Engineer: The target is a response regulator receiver domain-containing protein from Leeuwenhoekiella: MAEDYILSIEDNNTDIALMNRIFQKNIPHYGIKHISDGQEAVAFLESEAFRLQQPKLVLLDIKVPRLNGLQILKKFRKIEAYLGIPVVMMSSSDRKDEIIKAYKLGANSFIEKPRNYPELSKALPALINYWIVYNK

The starting binder is a nanobody: QVQLVESGGALVQPGGSLRLSCAASGFTLRYVQMRWYRQAPGKEREWVAGMIIEHGLTSYEDSVKGRFTISRDDARNTVYLQMNSLKPEDTAVYYCNVYLGRQYWGQGTQVTVSS

A model of the two together, with the target as the first chain:
């Protein structure tokens, strides 16, 4: 009944628009829901709506207003019922300390956002499919 | 089905070297973090080293830094632990580990360091 979906926590309108096109063209079996604010993201992750219809995967940008992505990840990973939901961190940089910290906080993977649409349109479907296939 | 199979454990003298292998099947080494743990007799299992596969980023427990090196072979879907300058306190069963929605462990491989 309910459509399977990916949760995207990202405030950059250009990236949101690109993700929407990629999902429409390259990932048609999953909807995508965007939240553009860190406090709104945490409120949603703690909501009844989330409990009743969980995403297949969470795409979580590090740079998000009010609560950044690492803070959101830390809060989310304290909710034992949702430990099985894969979380993929996204960042425009690949700083080693951020990558190491993300994994320590419970990220399943960390991807540097590609600079262009062809790279994103290849990387995003491959990464999503990997975690949906292998995350048991 | 996800499987991890360790090999390469042996009896060696202090100061010697060993390379352990962890052959993975049922998933591709790509976006995961692969970890090595060890368990000495009568002690709890402890983390030794880890590798974030896609980024090639490695981390090590303080007592093994500079002596152990984790690496991978993508063609063989295998992770390695090169252990140099081995000490008696490195004696343990070594386990490979991955998290894919739950923890998966190999059977372990025995490393014994004694004169």
């Amino acid at each position: 009944m309910a459509e399977d979906y990916i949760l995207s926590i990202e405030d950059n309108n250009t990236d949101i628009a690109l993700m929407n096109r990629i999902f429409q063209k390259n990932i048609p079996h999953y909807g995508i829901k965007h939240i553009s604010d860190g406090q709104e993201a945490v409120a949603f992750l703690e909501s009844e709506a989330f409990r009743l219809q969980q995403p297949k995967l969470v795409l979580l940008d590090i740079k998000v207003p009010r609560l950044n992505g690492l803070q959101i990840l830390k809060k989310f990973r304290k909710i034992e019922a949702y430990l099985g939901i894969p979380v993929v961190m996204m960042s425009s940089s690949d700083r080693k300390d951020e990558i190491i910290k993300a994994y320590k906080l419970g990220a399943n993977s960390f991807i540097e956002k590609p600079r262009n649409y062809p790279e994103l349109s290849k990387a995003l479907p491959a990464l999503i499919n990997y975690w949906i296939v292998y995350n048991k | 089905q996800v499987q991890l199979v360790e090999s390469g454990g042996a009896l060696v003298q202090p100061g010697g070297s060993l390379r352990l292998s962890c052959a993975a099947s049922g998933f591709t080494l790509r976006y995961v973090q692969m970890r090595w743990y060890r368990q000495a007799p009568g002690k709890e299992r402890e983390w030794v080293a880890g590798m974030i596969i896609e980024h090639g980023l490695t981390s090590y427990e303080d007592s093994v830094k500079g002596r152990f090196t984790i690496s991978r072979d993508d063609a063989r879907n295998t992770v390695y632990l090169q252990m140099n300058s081995l000490k008696p306190e490195d004696t343990a069963v070594y386990y490979c580990n991955v998290y894919l929605g739950r923890q998966y462990w190999g059977q372990g491989t025995q490393v014994t360091v004694s004169s």

How does it sit?

Analyst: Every structure and outcome here comes from computational prediction, with nothing measured in a lab. Numbering is sequential along each chain and follows no antibody scheme.

All three binding loops take part. In CDR1, binder Phe27, Tyr31 and Val32 lie against a patch formed by target Leu127, Tyr130, Trp131 and Tyr134. In CDR2, binder Ile52, His55 and Leu57 meet the target helix carrying Lys96, Ile99 and Tyr103. In CDR3, binder Leu100 rests on target Trp131 and Tyr134, while the loop's backbone hydrogen-bonds to the target's tail.

Engineer: What happens with glutamine 33 to valine, isoleucine 52 to phenylalanine and leucine 57 to phenylalanine together?

Analyst: Binder Gln33 and Ile52 touch target Tyr103, and binder Leu57 touches target Lys96 and Ile99. This variant is predicted to bind far worse than the start, which remains the current lead. It has no reliable pose. Two added rings may crowd the target helix, but this variant cannot separate the changes.

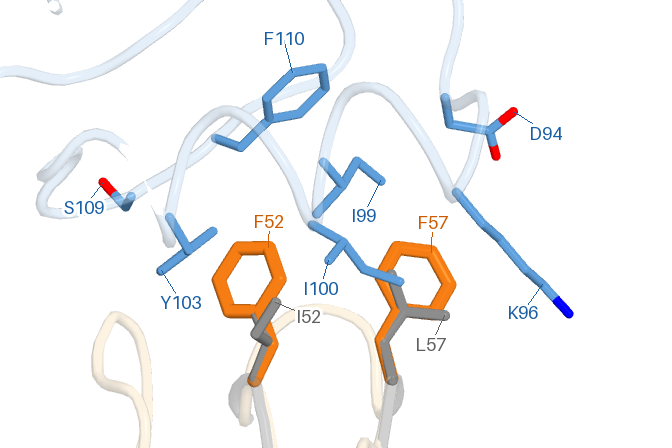
Isoleucine 52 and leucine 57 to phenylalanine are overlaid on the earlier pose near target Lys96, Ile99 and Tyr103, with old side chains gray, new ones orange and target residues blue. Each close-up shows one of several predicted models, with close polar atoms joined by dashes; only those that persist from model to model count as bonds in the text.

Engineer: What about tyrosine 99 to arginine?

Analyst: Binder Tyr99, in CDR3, hydrogen-bonds to the backbone of target Leu83. The change is predicted to boost binding and is carried forward. Arg99 loses that bond and sits near target Arg77, another positive charge, so its own contacts do not explain the gain. A new hydrogen bond from the backbone of binder Gly26 to target Tyr134 may contribute.

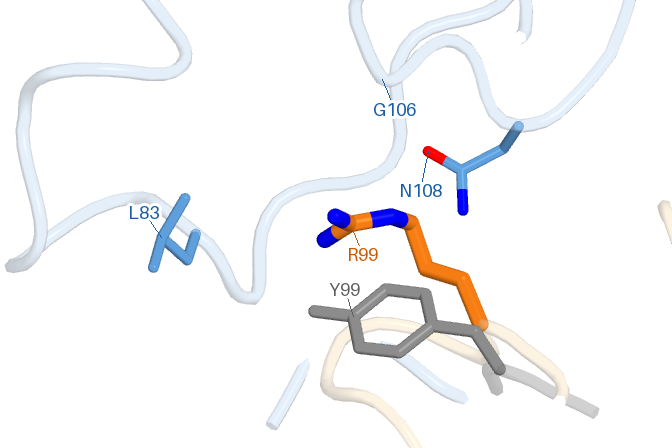
Tyrosine 99 to arginine is shown with target Leu83, Gly106 and Asn108.

Engineer: And leucine 57 to isoleucine?

Analyst: Binder Leu57 lies against target Lys96 and Ile99. The change is predicted to be harmless, scoring about level with the current lead, and is not kept. Ile57 retains both contacts and adds target Ile100, while a backbone hydrogen bond from binder Tyr31 to target Ser109 disappears. This spot seems to accept either branching pattern in a nonpolar side chain of this size.

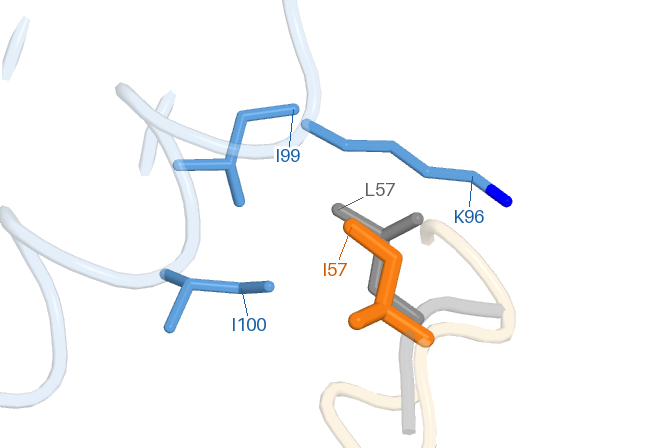
Leucine 57 to isoleucine appears beside target Lys96, Ile99 and Ile100.

Engineer: How does leucine 100 to arginine fare?

Analyst: Binder Leu100 nestles against target Trp131 and Tyr134. The variant scores far below the current lead and is dropped. The prediction cannot place it with confidence. Probably a charged group, costly to remove from water, is a poor substitute for leucine against these rings.

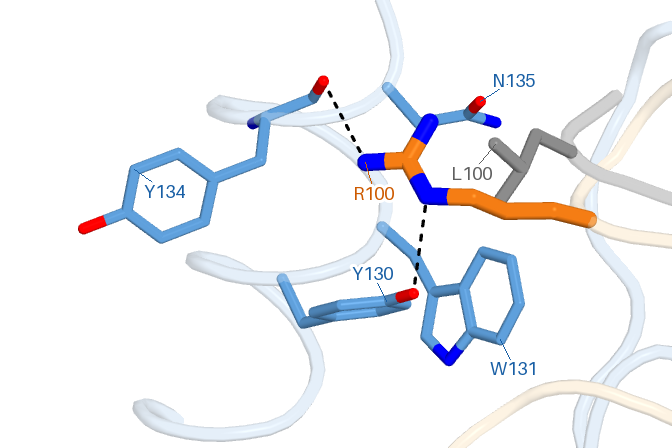
Leucine 100 to arginine is shown near target Tyr130, Trp131 and Tyr134.

Engineer: Take valine 32 to isoleucine, isoleucine 52 to valine and arginine 102 to proline.

Analyst: Binder Val32 contacts target Tyr130 and Trp131, binder Ile52 spans target Ile99, Ile100 and Tyr103, and binder Arg102 grazes target Leu83 and Gly84. Together the changes are predicted to diminish binding, so none stays.

Ile32 keeps the same partners, Val52 reaches only target Tyr103, and Pro102 brushes target Gly84 and Tyr134. The bond from binder Gly26 to target Tyr134 is lost. Thinner coverage of the helix is a plausible cause, though no change is isolated.

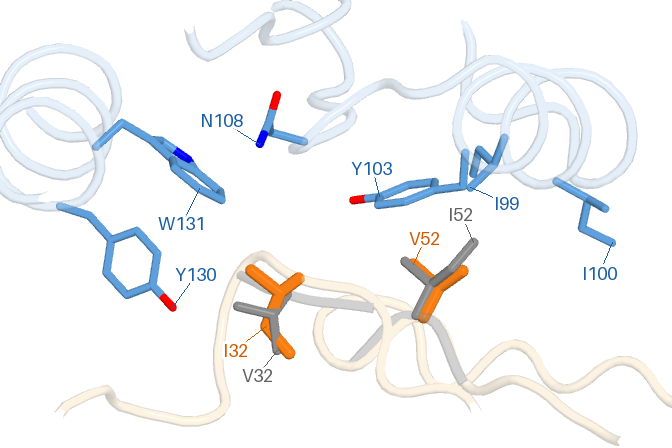
Valine 32 to isoleucine and isoleucine 52 to valine appear with target Ile99, Ile100, Tyr103, Tyr130 and Trp131.

Engineer: What of threonine 28 to valine, histidine 55 to methionine and arginine 102 to tyrosine?

Analyst: The backbone of binder Thr28 hydrogen-bonds to target Tyr130. Binder His55 touches target Ile99 and hydrogen-bonds to the backbone of target Phe110, while binder Arg102 skims target Leu83 and Gly84. This set is predicted to be very harmful and is discarded. No dependable pose emerges. Methionine cannot reproduce histidine's hydrogen bond, which may matter, but the other changes could share the blame.

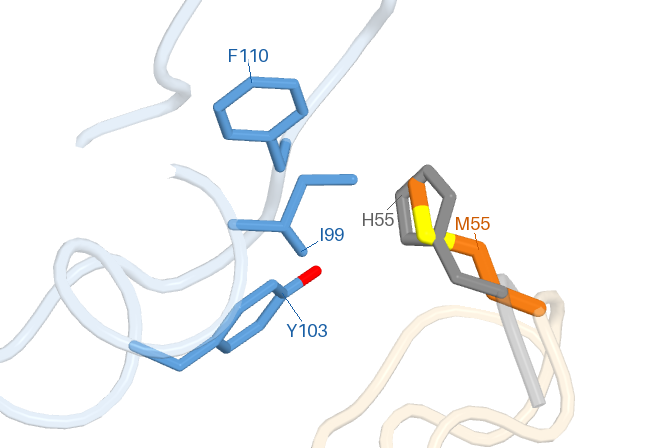
Histidine 55 to methionine is shown with target Ile99, Tyr103 and Phe110.

Engineer: And phenylalanine 27 to glutamine?

Analyst: Binder Phe27 leans on target Tyr134. The variant is predicted to bind much worse, so phenylalanine stays. Its placement is uncertain, but a flexible polar amide probably replaces the contact between rings poorly.

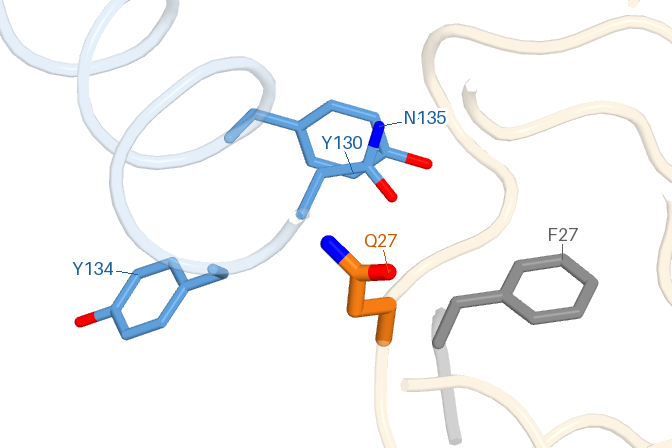
Phenylalanine 27 to glutamine appears near target Tyr130, Tyr134 and Asn135.

Engineer: What does histidine 55 to tyrosine do?

Analyst: Binder His55 bridges target Ile99 in the helix and the backbone of target Phe110 in a strand. Tyrosine scores far below the current lead and is not adopted. With no trustworthy pose, I can only infer that its longer side chain cannot put a hydrogen-bonding group where histidine does.

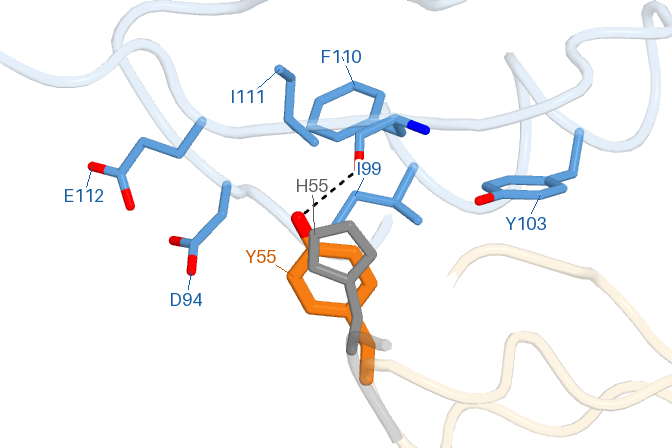
Histidine 55 to tyrosine is shown among target Ile99, Tyr103, Phe110 and Ile111.

Engineer: How about valine 32 to proline?

Analyst: Binder Val32 sits against target Tyr130 and Trp131. This variant is predicted to bind better and becomes the current lead. Pro32 touches the same rings, and the backbone bond from binder Tyr31 to target Ser109 is lost, so the contacts offer no clear explanation. Proline restricts the backbone and may hold CDR1 in a suitable shape.

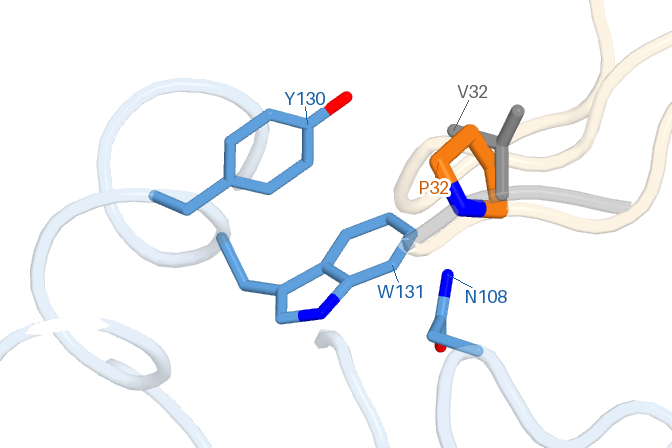
Valine 32 to proline appears with target Asn108, Tyr130 and Trp131.

Engineer: Consider proline 32 to leucine, leucine 57 to valine and glycine 101 to proline.

Analyst: Binder Pro32 meets target Tyr130 and Trp131, and binder Leu57 meets target Lys96 and Ile99. Binder Gly101 lightly contacts target Leu83, Gly84, Asn108 and Tyr134. The combination is predicted to diminish binding sharply and is set aside. Its pose is unresolved. Removing one proline and adding another could disturb both loops, and valine shortens the reach toward the helix, but these effects cannot be told apart.

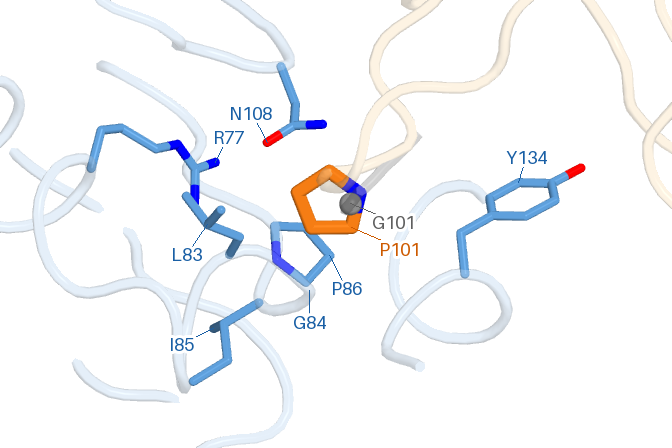
Glycine 101 to proline is overlaid on the earlier pose near target Leu83, Gly84, Asn108 and Tyr134.

Engineer: What about tyrosine 31 to isoleucine?

Analyst: Binder Tyr31 lies against target Leu127, Tyr130 and Trp131. The change is predicted to be harmful and is not kept. Ile31 finds no consistent partner, and the binder shifts. Binder Phe27 leaves target Tyr134, and binder Thr28 and Pro32 lose their contacts with target Tyr130. The backbone of binder Arg30 bonds to that tyrosine instead, and binder His55 gains target Tyr103. This suggests that the broad ring of Tyr31 helps seat the whole loop.

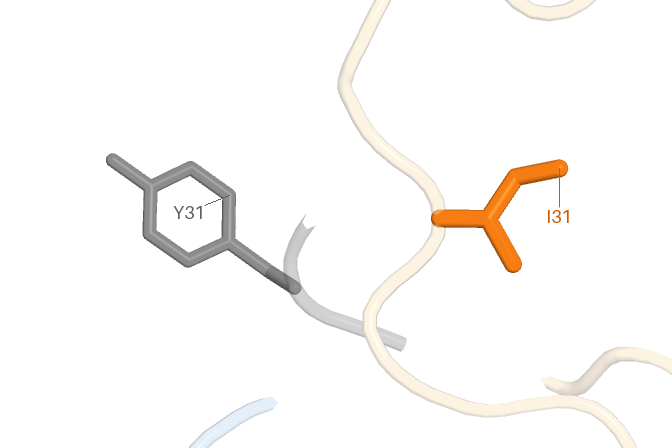
Tyrosine 31 to isoleucine is shown with the old binder overlaid on the new pose.

Engineer: And isoleucine 52 to phenylalanine by itself?

Analyst: In the current lead, binder Ile52 contacts target Ile100 and Tyr103. The variant is predicted to bind far worse, so isoleucine remains. Phe52 keeps both partners, while binder Trp47 gains target Lys104 and binder His55 gains target Tyr103. These contacts do not account for the drop, though the rigid ring may fit the helix awkwardly.

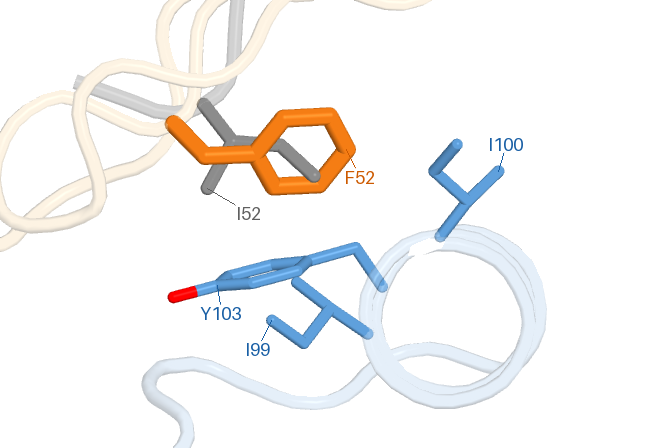
Isoleucine 52 to phenylalanine appears beside target Ile99, Ile100 and Tyr103.

Engineer: What about leucine 57 to phenylalanine alone?

Analyst: Binder Leu57 rests on target Lys96 and Ile99. Phenylalanine scores far below the current lead and is dropped. No convincing pose is found. Since isoleucine is tolerated here, the likely problem is the ring's size or flat shape.

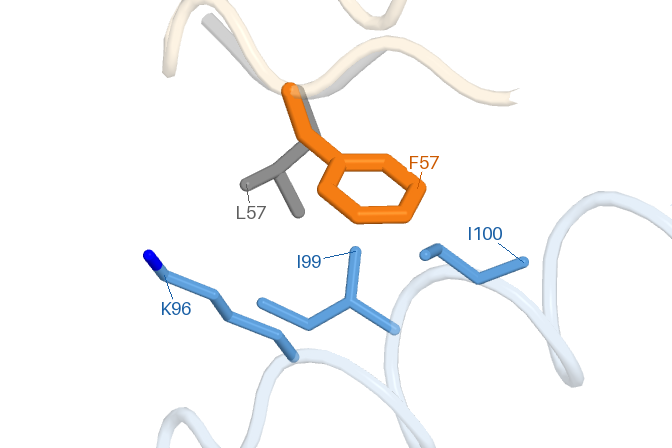
Leucine 57 to phenylalanine is overlaid on the earlier pose beside target Lys96, Ile99 and Ile100.

Engineer: How do glutamine 33 to glutamate, glutamate 54 to leucine and glycine 101 to tryptophan fare?

Analyst: Binder Gln33 touches target Tyr103, binder Glu54 hydrogen-bonds to target Ser109, and binder Gly101 grazes target Leu83, Gly84, Asn108 and Tyr134. The set is predicted to be helpful, and all three changes carry forward.

Glu33 stays on target Tyr103, and Leu54 only brushes target Phe110 and Ile111. Trp101 lies against target Asn135 and hydrogen-bonds to its backbone. Binder Tyr31 gains contact with target Ser109, and the backbones of binder Tyr31 and Leu100 bond to target Tyr103 and Asn108, respectively. Meanwhile, binder Phe27 and Leu100 lose target Tyr134, and binder Pro32 loses target Trp131. The new contacts may outweigh the losses, but no single change can take the credit.

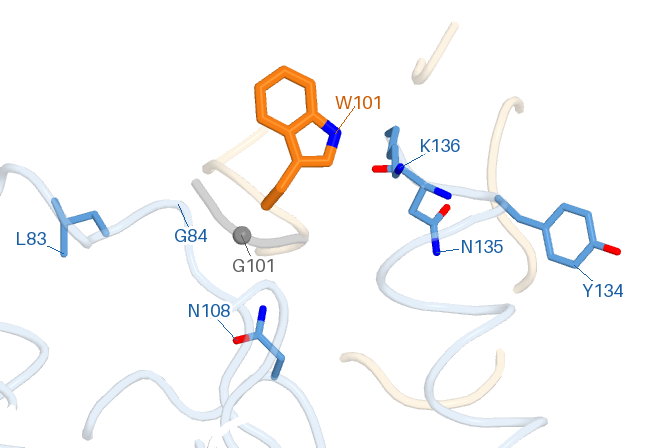
Glycine 101 to tryptophan is shown with target Asn108, Tyr134, Asn135 and Lys136.

Engineer: And leucine 100 to tyrosine?

Analyst: Binder Leu100 now touches target Trp131, with its backbone bonded to target Asn108. Tyrosine is predicted to diminish binding greatly and is not retained. The pose is uncertain. Taken with the arginine result, this suggests a space suited to a compact nonpolar side chain.

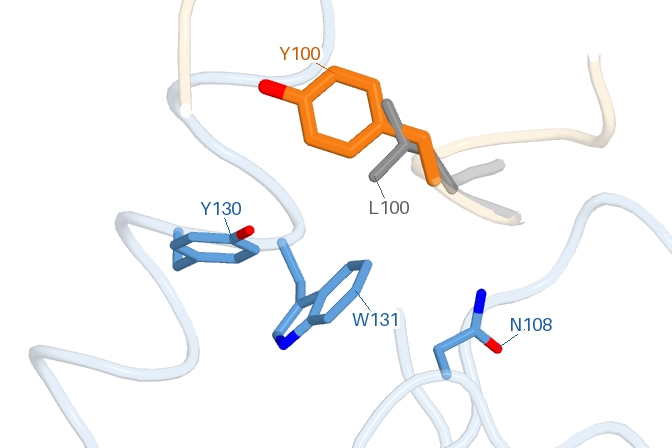
Leucine 100 to tyrosine appears near target Asn108, Tyr130 and Trp131.

Engineer: What happens with tyrosine 31 to valine, histidine 55 to phenylalanine and leucine 100 to phenylalanine?

Analyst: Binder Tyr31 contacts target Ser109, Ile111, Leu127, Tyr130 and Trp131, and its backbone bonds to target Tyr103. Binder His55 holds target Ile99 and Phe110, and binder Leu100 holds target Asn108 and Trp131. The variant scores far below the current lead and is discarded. It cannot be placed reliably. Lost surface at 31, lost hydrogen bonding at 55 and added bulk at 100 could each contribute.

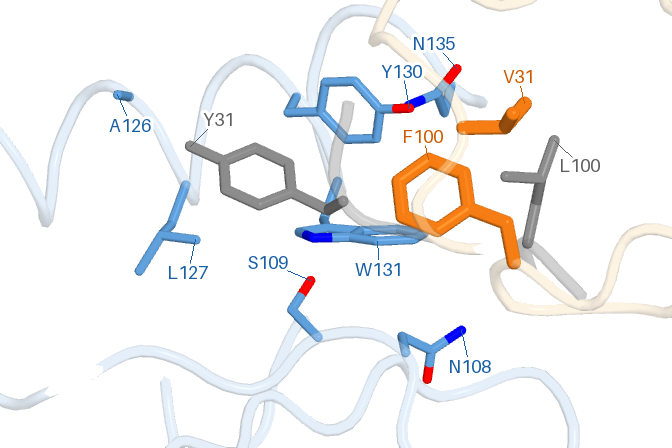
Tyrosine 31 to valine and leucine 100 to phenylalanine are overlaid on the earlier pose near target Asn108, Leu127, Tyr130 and Trp131.

Engineer: How about tyrosine 31 to arginine?

Analyst: Binder Tyr31 sits between the target strand bearing Ser109 and Ile111 and the helix bearing Leu127, Tyr130 and Trp131. Arginine is predicted to be very harmful and is not kept. No clear pose results. It is long enough, but probably brings charge into a largely nonpolar site without filling it as a ring does.

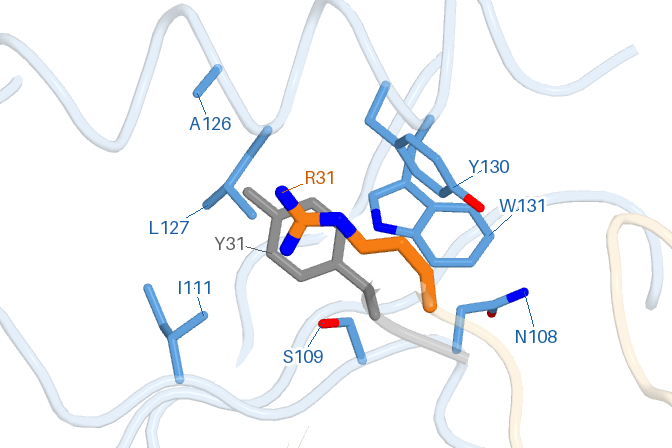
Tyrosine 31 to arginine is shown among target Ser109, Ile111, Leu127, Tyr130 and Trp131.

Engineer: Which design comes out best overall?

Analyst: The one combining valine 32 to proline, glutamine 33 to glutamate, glutamate 54 to leucine, tyrosine 99 to arginine and glycine 101 to tryptophan. Its interface is confidently modelled, and it is predicted to bind far better than the start: QVQLVESGGALVQPGGSLRLSCAASGFTLRYPEMRWYRQAPGKEREWVAGMIILHGLTSYEDSVKGRFTISRDDARNTVYLQMNSLKPEDTAVYYCNVRLWRQYWGQGTQVTVSS

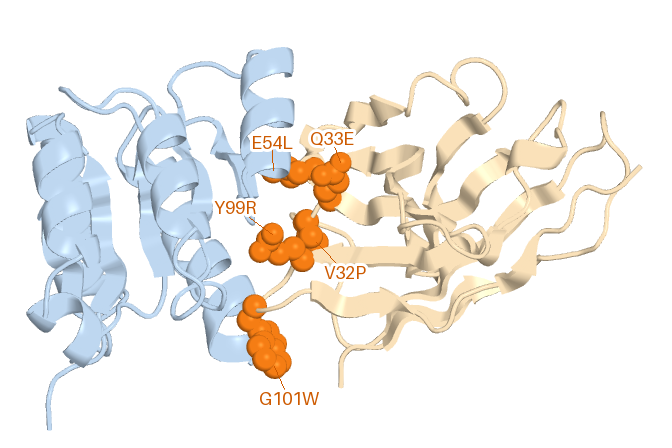
The whole final complex shows the target in pale blue and the binder in pale orange, with side chains that differ from the start as orange spheres.

Engineer: What does this target want from a binder?

Analyst: Around target Trp131, the predictions favor tyrosine's broad ring at binder position 31 and a compact leucine at 100. Along the target helix from Lys96 to Tyr103, they favor branched nonpolar side chains: isoleucine at binder position 52, and leucine or isoleucine at 57. Binder His55 supplies a small ring that hydrogen-bonds to the backbone of target Phe110.

Binder Pro32 and Arg99 are each predicted to help, for uncertain reasons, while Glu33, Leu54 and Trp101 are supported only as a group. Phenylalanine is favored over glutamine at binder position 27, although its contact with target Tyr134 is absent from the final model.

On the binder, the predictions argue against arginine at 31 or 100, isoleucine at 31, phenylalanine at 52 or 57, and tyrosine at 55 or 100. At these positions, they appear to favor matching the side chain's shape to the site over simply adding nonpolar bulk.